# Minibinder variants against a bacterial BP74 N-terminal domain-containing protein

The target is a bacterial BP74 N-terminal domain-containing protein.

Target sequence: MRGLRHMLLAMAAAAFLSGCPCNDTVYFLVSELKTTHGDSYILPLTDPDDIAAARAIAADPGEATARIVVATIGKCADCKYINRDLLQGGRKWSWCVTGFEAFAENTIEIYDGWPTFVEDDVDGWIENTNGVIGFWSYTVTRELTPWEVLSGRLAD

Starting binder sequence: GPGWNSPIRLDMEFEDGKTLQVNVYSTKKEPDPKELLRMLADFLEKNRKPDEKIKLAILRIFDKDGNVIFEKEAENITIAELIEIIRKLAQ

Backbone model:
Amino acid sequence: MRGLRHMLLAMAAAAFLSGCPCNDTVYFLVSELKTTHGDSYILPLTDPDDIAAARAIAADPGEATARIVVATIGKCADCKYINRDLLQGGRKWSWCVTGFEAFAENTIEIYDGWPTFVEDDVDGWIENTNGVIGFWSYTVTRELTPWEVLSGRLAD
Amino acid sequence: GPGWNSPIRLDMEFEDGKTLQVNVYSTKKEPDPKELLRMLADFLEKNRKPDEKIKLAILRIFDKDGNVIFEKEAENITIAELIEIIRKLAQ
């Protein structure tokens, strides 16, 4: 009987670890090709074609492959993950990506936007843009592991 | 932002004294200004009320070296009128 309780606990743990019925969210670091501000944010993707595109961009980051990440943001109550600046100590943003639109070569922003600029007035950004971001000097630079996302730290 | 890569800029002062600057960016080597102007018109249509009154609007188009190659100023117009001007330029 001892093995049965052990097996039931292991089965329950395995079910949770096997990722329950969900889309396989893959997370990416969005950051600058040429560091000016030094900040970053986390992009979650669930669509397999979008994930494949992000992986291709991240695998060879450069002018020919870089694409602007066009997405919609929301505030903490709308967030399904913790958005962090993993390049600057994992500090939490008060905004997050709530929808992915496209990898693009053209974008529109109010003023000259970047992650910290948005953080300084998230309500103003959302009011003037309907929550759309597309920081022209930022692209997908790295695929993140689940541990990096949960811990808020980049692995060496 | 880290640098200047905006082929199109729109500066607006509203009648209440508030200002807004809208930039259209491109990473393309030779962006199509008509496509970018259409994006700007669509942005205004989605994000502003058509009857909002603009005291001063200045639309600038830049070349690759950052020189202004086109500038249009309009005073005392609505967002709807500005959108019409931009769409005509994009034809």

All structures and interface scores come from a structure prediction model, and none is confirmed by experiment.

## T27K and K28S

In the starting binder, the initial working design, loop residue T27 rests against target I68 and hydrogen-bonds to the backbone of target E105, which K28 also touches. The variant is far inferior by the score. K27 keeps the backbone pairing but leaves I68 and approaches target R67, while S28 loses contact. Charge repulsion in this pose may contribute, although neither mutation is isolated.

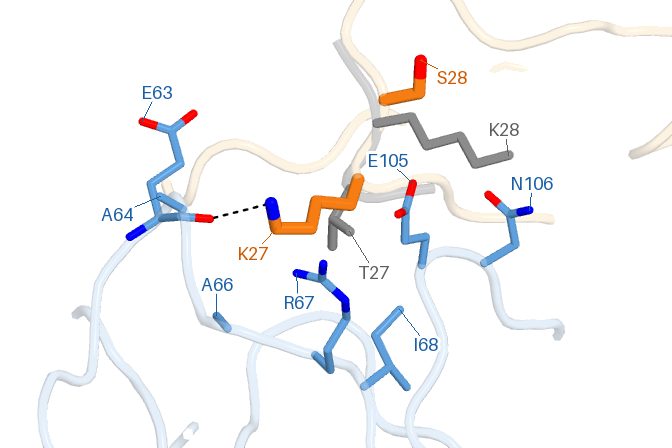
T27K and K28S near target E63, A66, R67, I68 and E105, with old side chains gray, new ones orange and target residues blue. In every panel, a dashed line is a polar contact in that particular model; only those that persist from model to model count as bonds in the text.

## K28Y and L36I

Binder K28 lies against target E105, and L36, in the first helix, against target N106. By the score, this variant is greatly inferior. The model cannot place the binder confidently, so no contacts explain the loss.

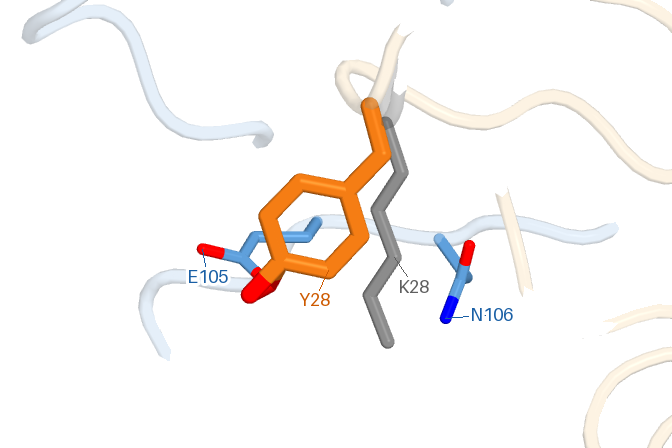
K28Y beside target E105 and N106.

## Q21E, K28S and F62Y

Q21, in the binder's second strand, pairs its backbone with target Y111 and packs against it. K28 touches target E105, while F62, in the third strand, has no stable target contact. The score is essentially unchanged, and the working design stands. E21 preserves both interactions, plausibly because glutamate resembles glutamine in shape. S28 only grazes E105, and Y62 stays off the target.

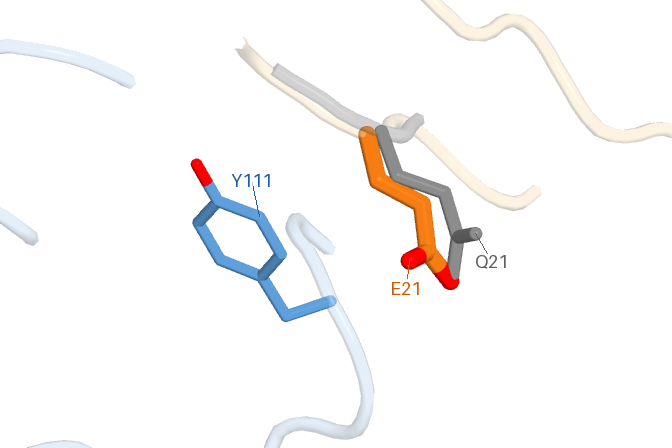
Q21E beside target Y111.

## Q21E, K28S and K46I

The same mutations facing target Y111 and E105 now accompany one at K46, a first-helix residue with no lasting target contact. This variant scores level with the working design and is not adopted. E21 and S28 behave as before, and I46 finds no partner. The hydrogen bond from binder E35 to target N106 disappears, suggesting that it is dispensable.

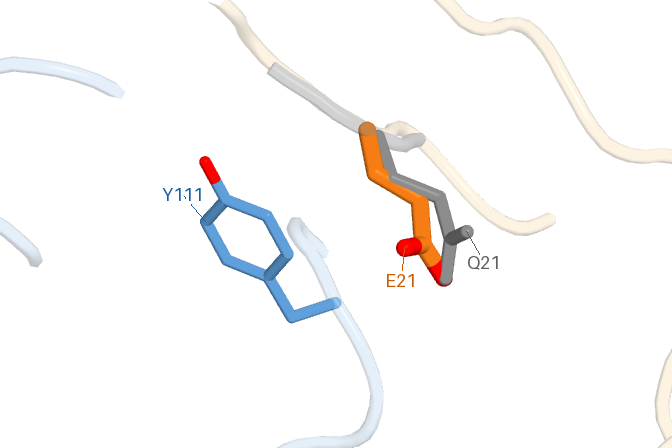
Q21E with target Y111.

## Y25P, K28I and L36D

Y25, in the second strand, pairs with the backbone of target T107, packs against target T107, E109 and W136, and hydrogen-bonds to target Y111 and D112. K28 and L36 touch target E105 and N106, respectively. The result is far inferior by the score, with no reliable pose. Proline lacks both the aromatic ring and the amide hydrogen used in strand pairing, making it a plausible cause, though the new charge at position 36 could also matter.

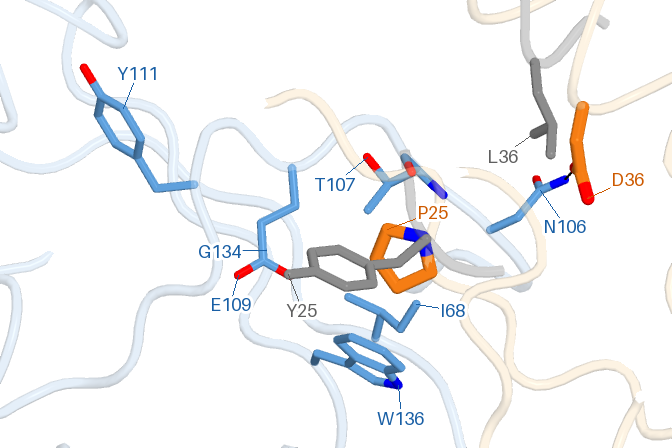
Y25P and L36D with target N106, T107, E109, Y111 and W136.

## V22K and F43L

Second-strand V22 brushes target I108 and E109, while F43, in the first helix, rests on target I108 and T129. The score marks this variant as greatly inferior, and its placement is uncertain. Lysine may be poorly accommodated at the valine's site, or leucine may cover the hydrophobic I108 less well than an aromatic ring.

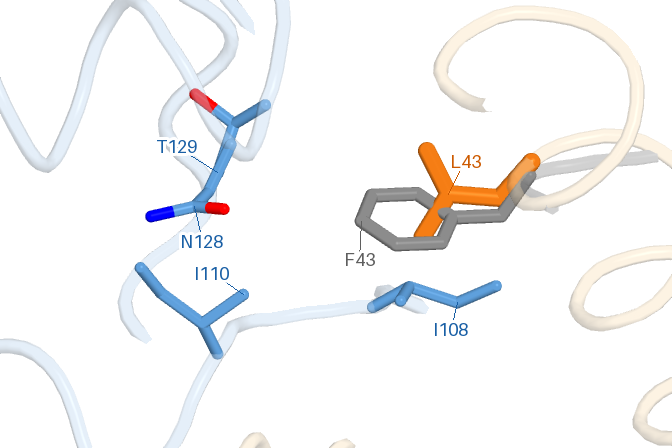
F43L, overlaid on the working design's pose, with target I108, I110, N128 and T129.

## S26N and N47S

S26 ends the second strand and hydrogen-bonds to target N106. N47, in the first helix, lies against target N128 and T129 and bonds to the backbone of target N130. This pair is far inferior by the score. N26 still bonds to N106, although binder E35 no longer does, and S47 only skims target E127, N128 and T129. Serine may be too short to replace N47, but N26 could share responsibility.

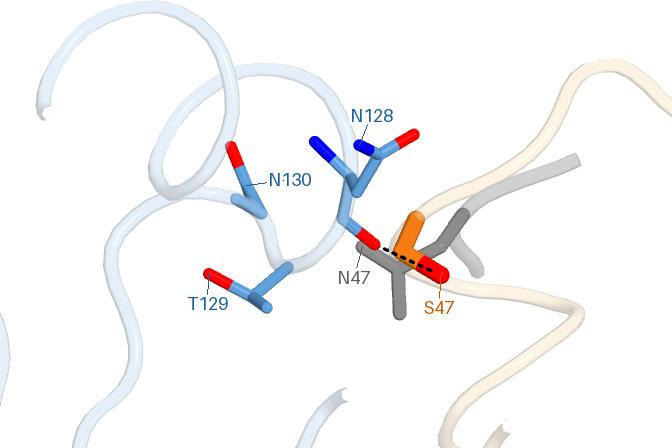
N47S near target N128, T129 and N130.

## N5E, Y25M, S26L and M39F

First-strand N5 touches target W136, as does Y25 alongside its strand contacts. S26 bonds to target N106, and first-helix M39 covers target N106, T107 and I108. By the score, the combination is markedly inferior. No dependable pose emerges. Loss of the tyrosine ring, loss of the serine hydroxyl and crowding by phenylalanine are all possible causes.

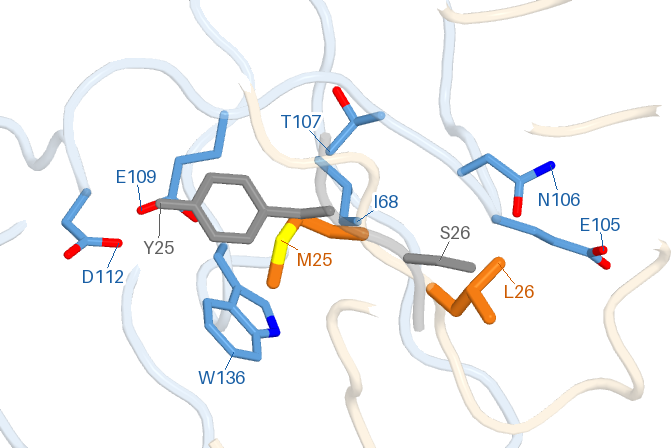
Y25M and S26L with target N106, T107, E109, D112 and W136.

## Q21E and T27K

Binder Q21 pairs with target Y111, while T27 contacts target I68 and the backbone of target E105. The variant is superior by the score and becomes the working design. E21 retains the glutamine's contacts. K27 keeps the backbone pairing, packs against target A66, I68 and E105, and hydrogen-bonds to the backbone of target W136.

Lysine's reach probably helps, since its long nonpolar stem can pack while its tip seeks a polar partner. Yet T27K adopts different contacts and is far inferior when paired with K28S, so any benefit appears to depend on retaining K28, adding E21, or both.

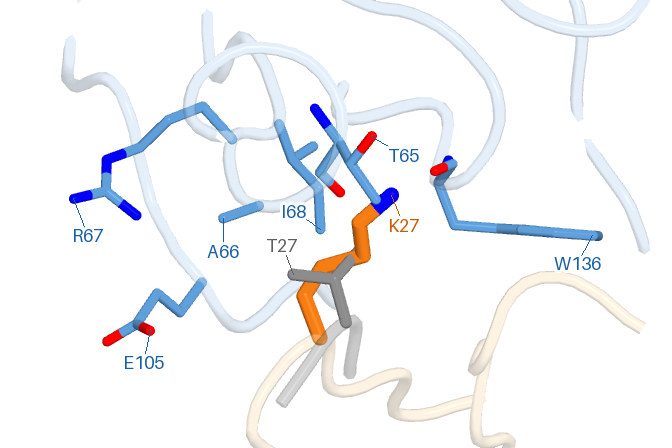
T27K among target A66, R67, I68, E105 and W136.

## P7L, E45R, K46I and K88E

P7 lies in the binder's first strand, E45 and K46 in its first helix, and K88 in its second helix. None consistently touches the target. The variant proves superior by the score, and all four mutations enter the working design. The new residues also stay off the target, while binder G1 regains a backbone hydrogen bond to target D112 seen in the starting design. Contacts at the mutated sites do not explain the gain, which may arise through the binder's own fold.

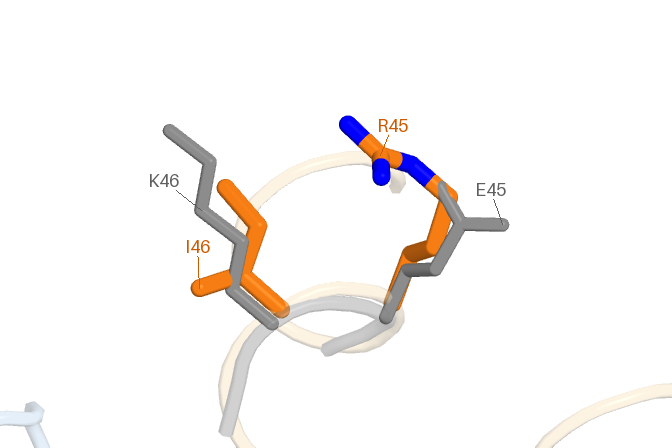
K46I and E45R, with no target residue near enough to draw.

## K27V and K28Y

K27 now lies against target A66, I68, E105 and W136 and bonds to the backbones of the last two. K28 touches target E105. By the score, the replacements are far inferior. V27 retains most of the packing but loses the A66 contact and the W136 bond, while Y28 gains a hydrogen bond to E105. Binder G1 also loses its bond to target D112, and N47 its packing against target N128. The added bond apparently cannot offset these losses.

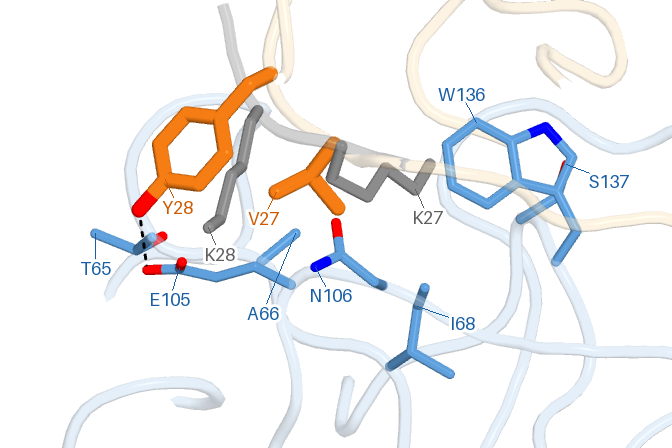
K27V and K28Y near target A66, I68, E105 and W136.

## E21T, K28R, M39T and F43N

Binder E21 pairs with target Y111, and K28 touches target E105. M39 and F43 together cover target N106, T107, I108 and T129. This variant is greatly inferior by the score and cannot be confidently positioned. Smaller polar residues at 39 and 43 probably strip hydrophobic cover from I108, although the mutations cannot be separated.

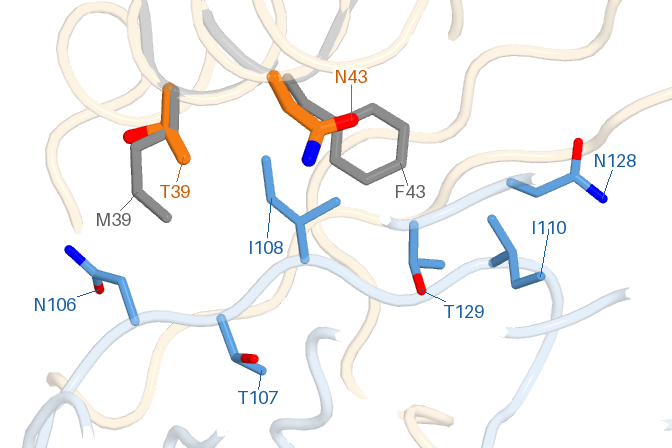
F43N and M39T, overlaid on the working design's pose, with target N106, T107, I108, I110 and T129.

## E21R, V22I and L36I

Binder E21 pairs with target Y111, V22 lightly touches target I108 through I110, and L36 meets target N106. The outcome is far inferior by the score. R21 keeps the Y111 contacts and I22 remains marginal, but I36 loses N106. Binder L20 and N47 stop packing against target N128, and G1 loses its bond to target D112. These scattered losses suggest a shifted fit, whether from the charge reversal or the differently shaped isoleucines.

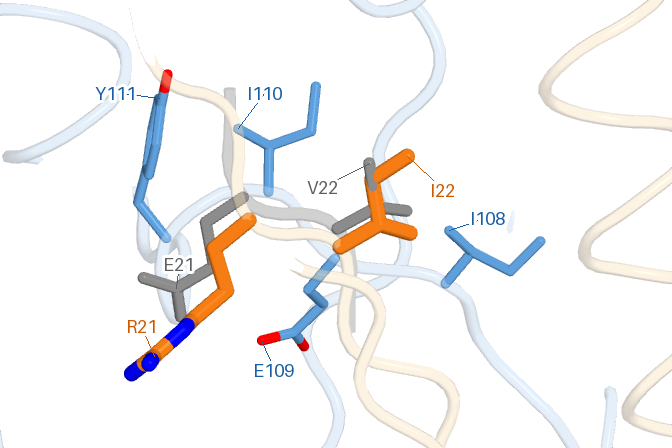
E21R and V22I along target I108, E109, I110 and Y111.

## S6M, V22A and E30K

First-strand S6 and loop residue E30 have no stable target contacts, and V22 grazes target I108 through I110. By the score this variant is superior, and it becomes the working design. M6 and K30 remain off the target, while A22 brushes E109 and I110. Binder Y25 recovers its bond to target D112 as G1 loses its own, and K27 stops packing against target A66 and E105. A smaller residue at 22 may let the strands settle together, but the contacts give no clear explanation.

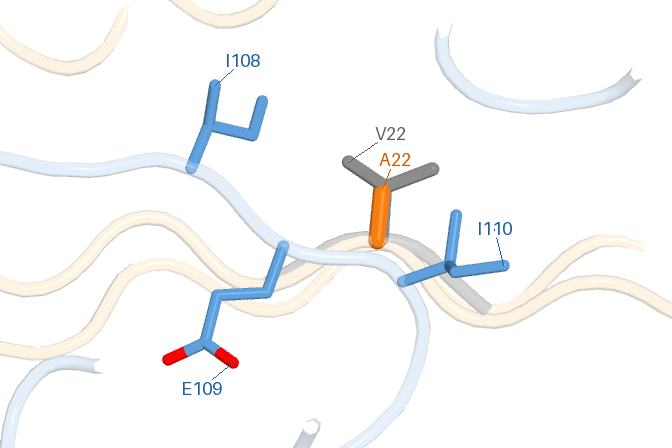
V22A beside target I108, E109 and I110.

## A22V, K27M, F62Y and R87K

Binder A22 skims target E109 and I110, while K27 touches target I68 and bonds to the backbones of target E105 and W136. F62 and second-helix R87 lack lasting target contacts. The variant is comparable by the score, so the working design is retained. V22 and binder M39 gain packing against target I108, while Y62 and K87 stay uninvolved. M27 keeps the I68 and E105 contacts and trades the W136 bond for packing. Added nonpolar contact may balance the lost bond.

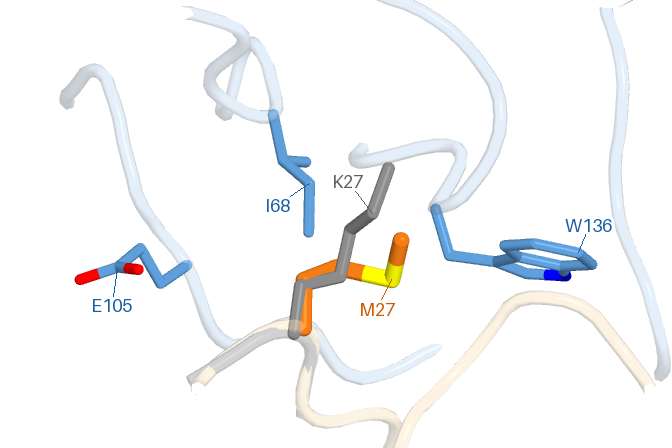
K27M with target I68, E105 and W136.

## The final design

The best design carries S6M, P7L, Q21E, V22A, T27K, E30K, E45R, K46I and K88E. It is far superior to the start by the score, and its interface is predicted with confidence.

Final binder sequence: GPGWNMLIRLDMEFEDGKTLEANVYSKKKKPDPKELLRMLADFLRINRKPDEKIKLAILRIFDKDGNVIFEKEAENITIAELIEIIRELAQ

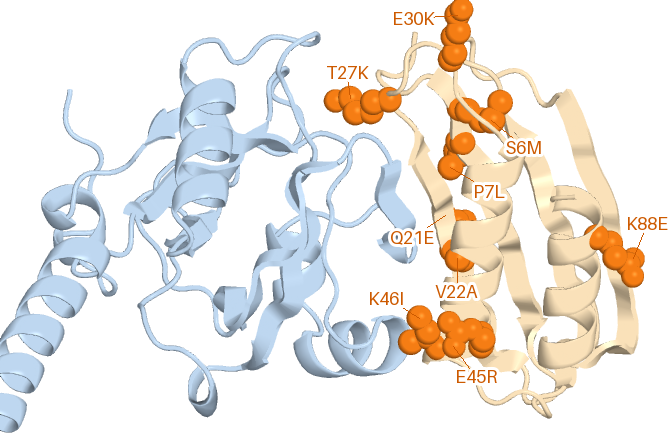
The final complex, with the target pale blue, the binder pale orange and side chains that differ from the start as orange spheres.

## What the predictions favor

The predictions favor a binder strand and adjoining loop whose positions 21, 23, 25 and 27 pair with the backbones of target Y111, E109, T107 and E105, respectively. Glutamate or glutamine suits position 21, and a small nonpolar residue, alanine or valine, suits 22. Tyrosine at 25 offers a ring to target W136 and a hydroxyl to target D112. At 27, a long lysine or methionine reaches target I68 and W136 in designs that also carry E21 and K28.

On the binder's first helix, the favored designs keep hydrophobic L36, M39 and F43 over target N106 through I110. Polar S26, N47 and R48 supply hydrogen bonds to target N106, N130 and N128, respectively. Mutations away from the interface can also improve the prediction.

The predictions disfavor variants that replace Y25, L36, M39 or F43, shorten N47, or introduce lysine at 22 or tyrosine at 28. Each of these appears only alongside other mutations, so the individual preferences remain inferences.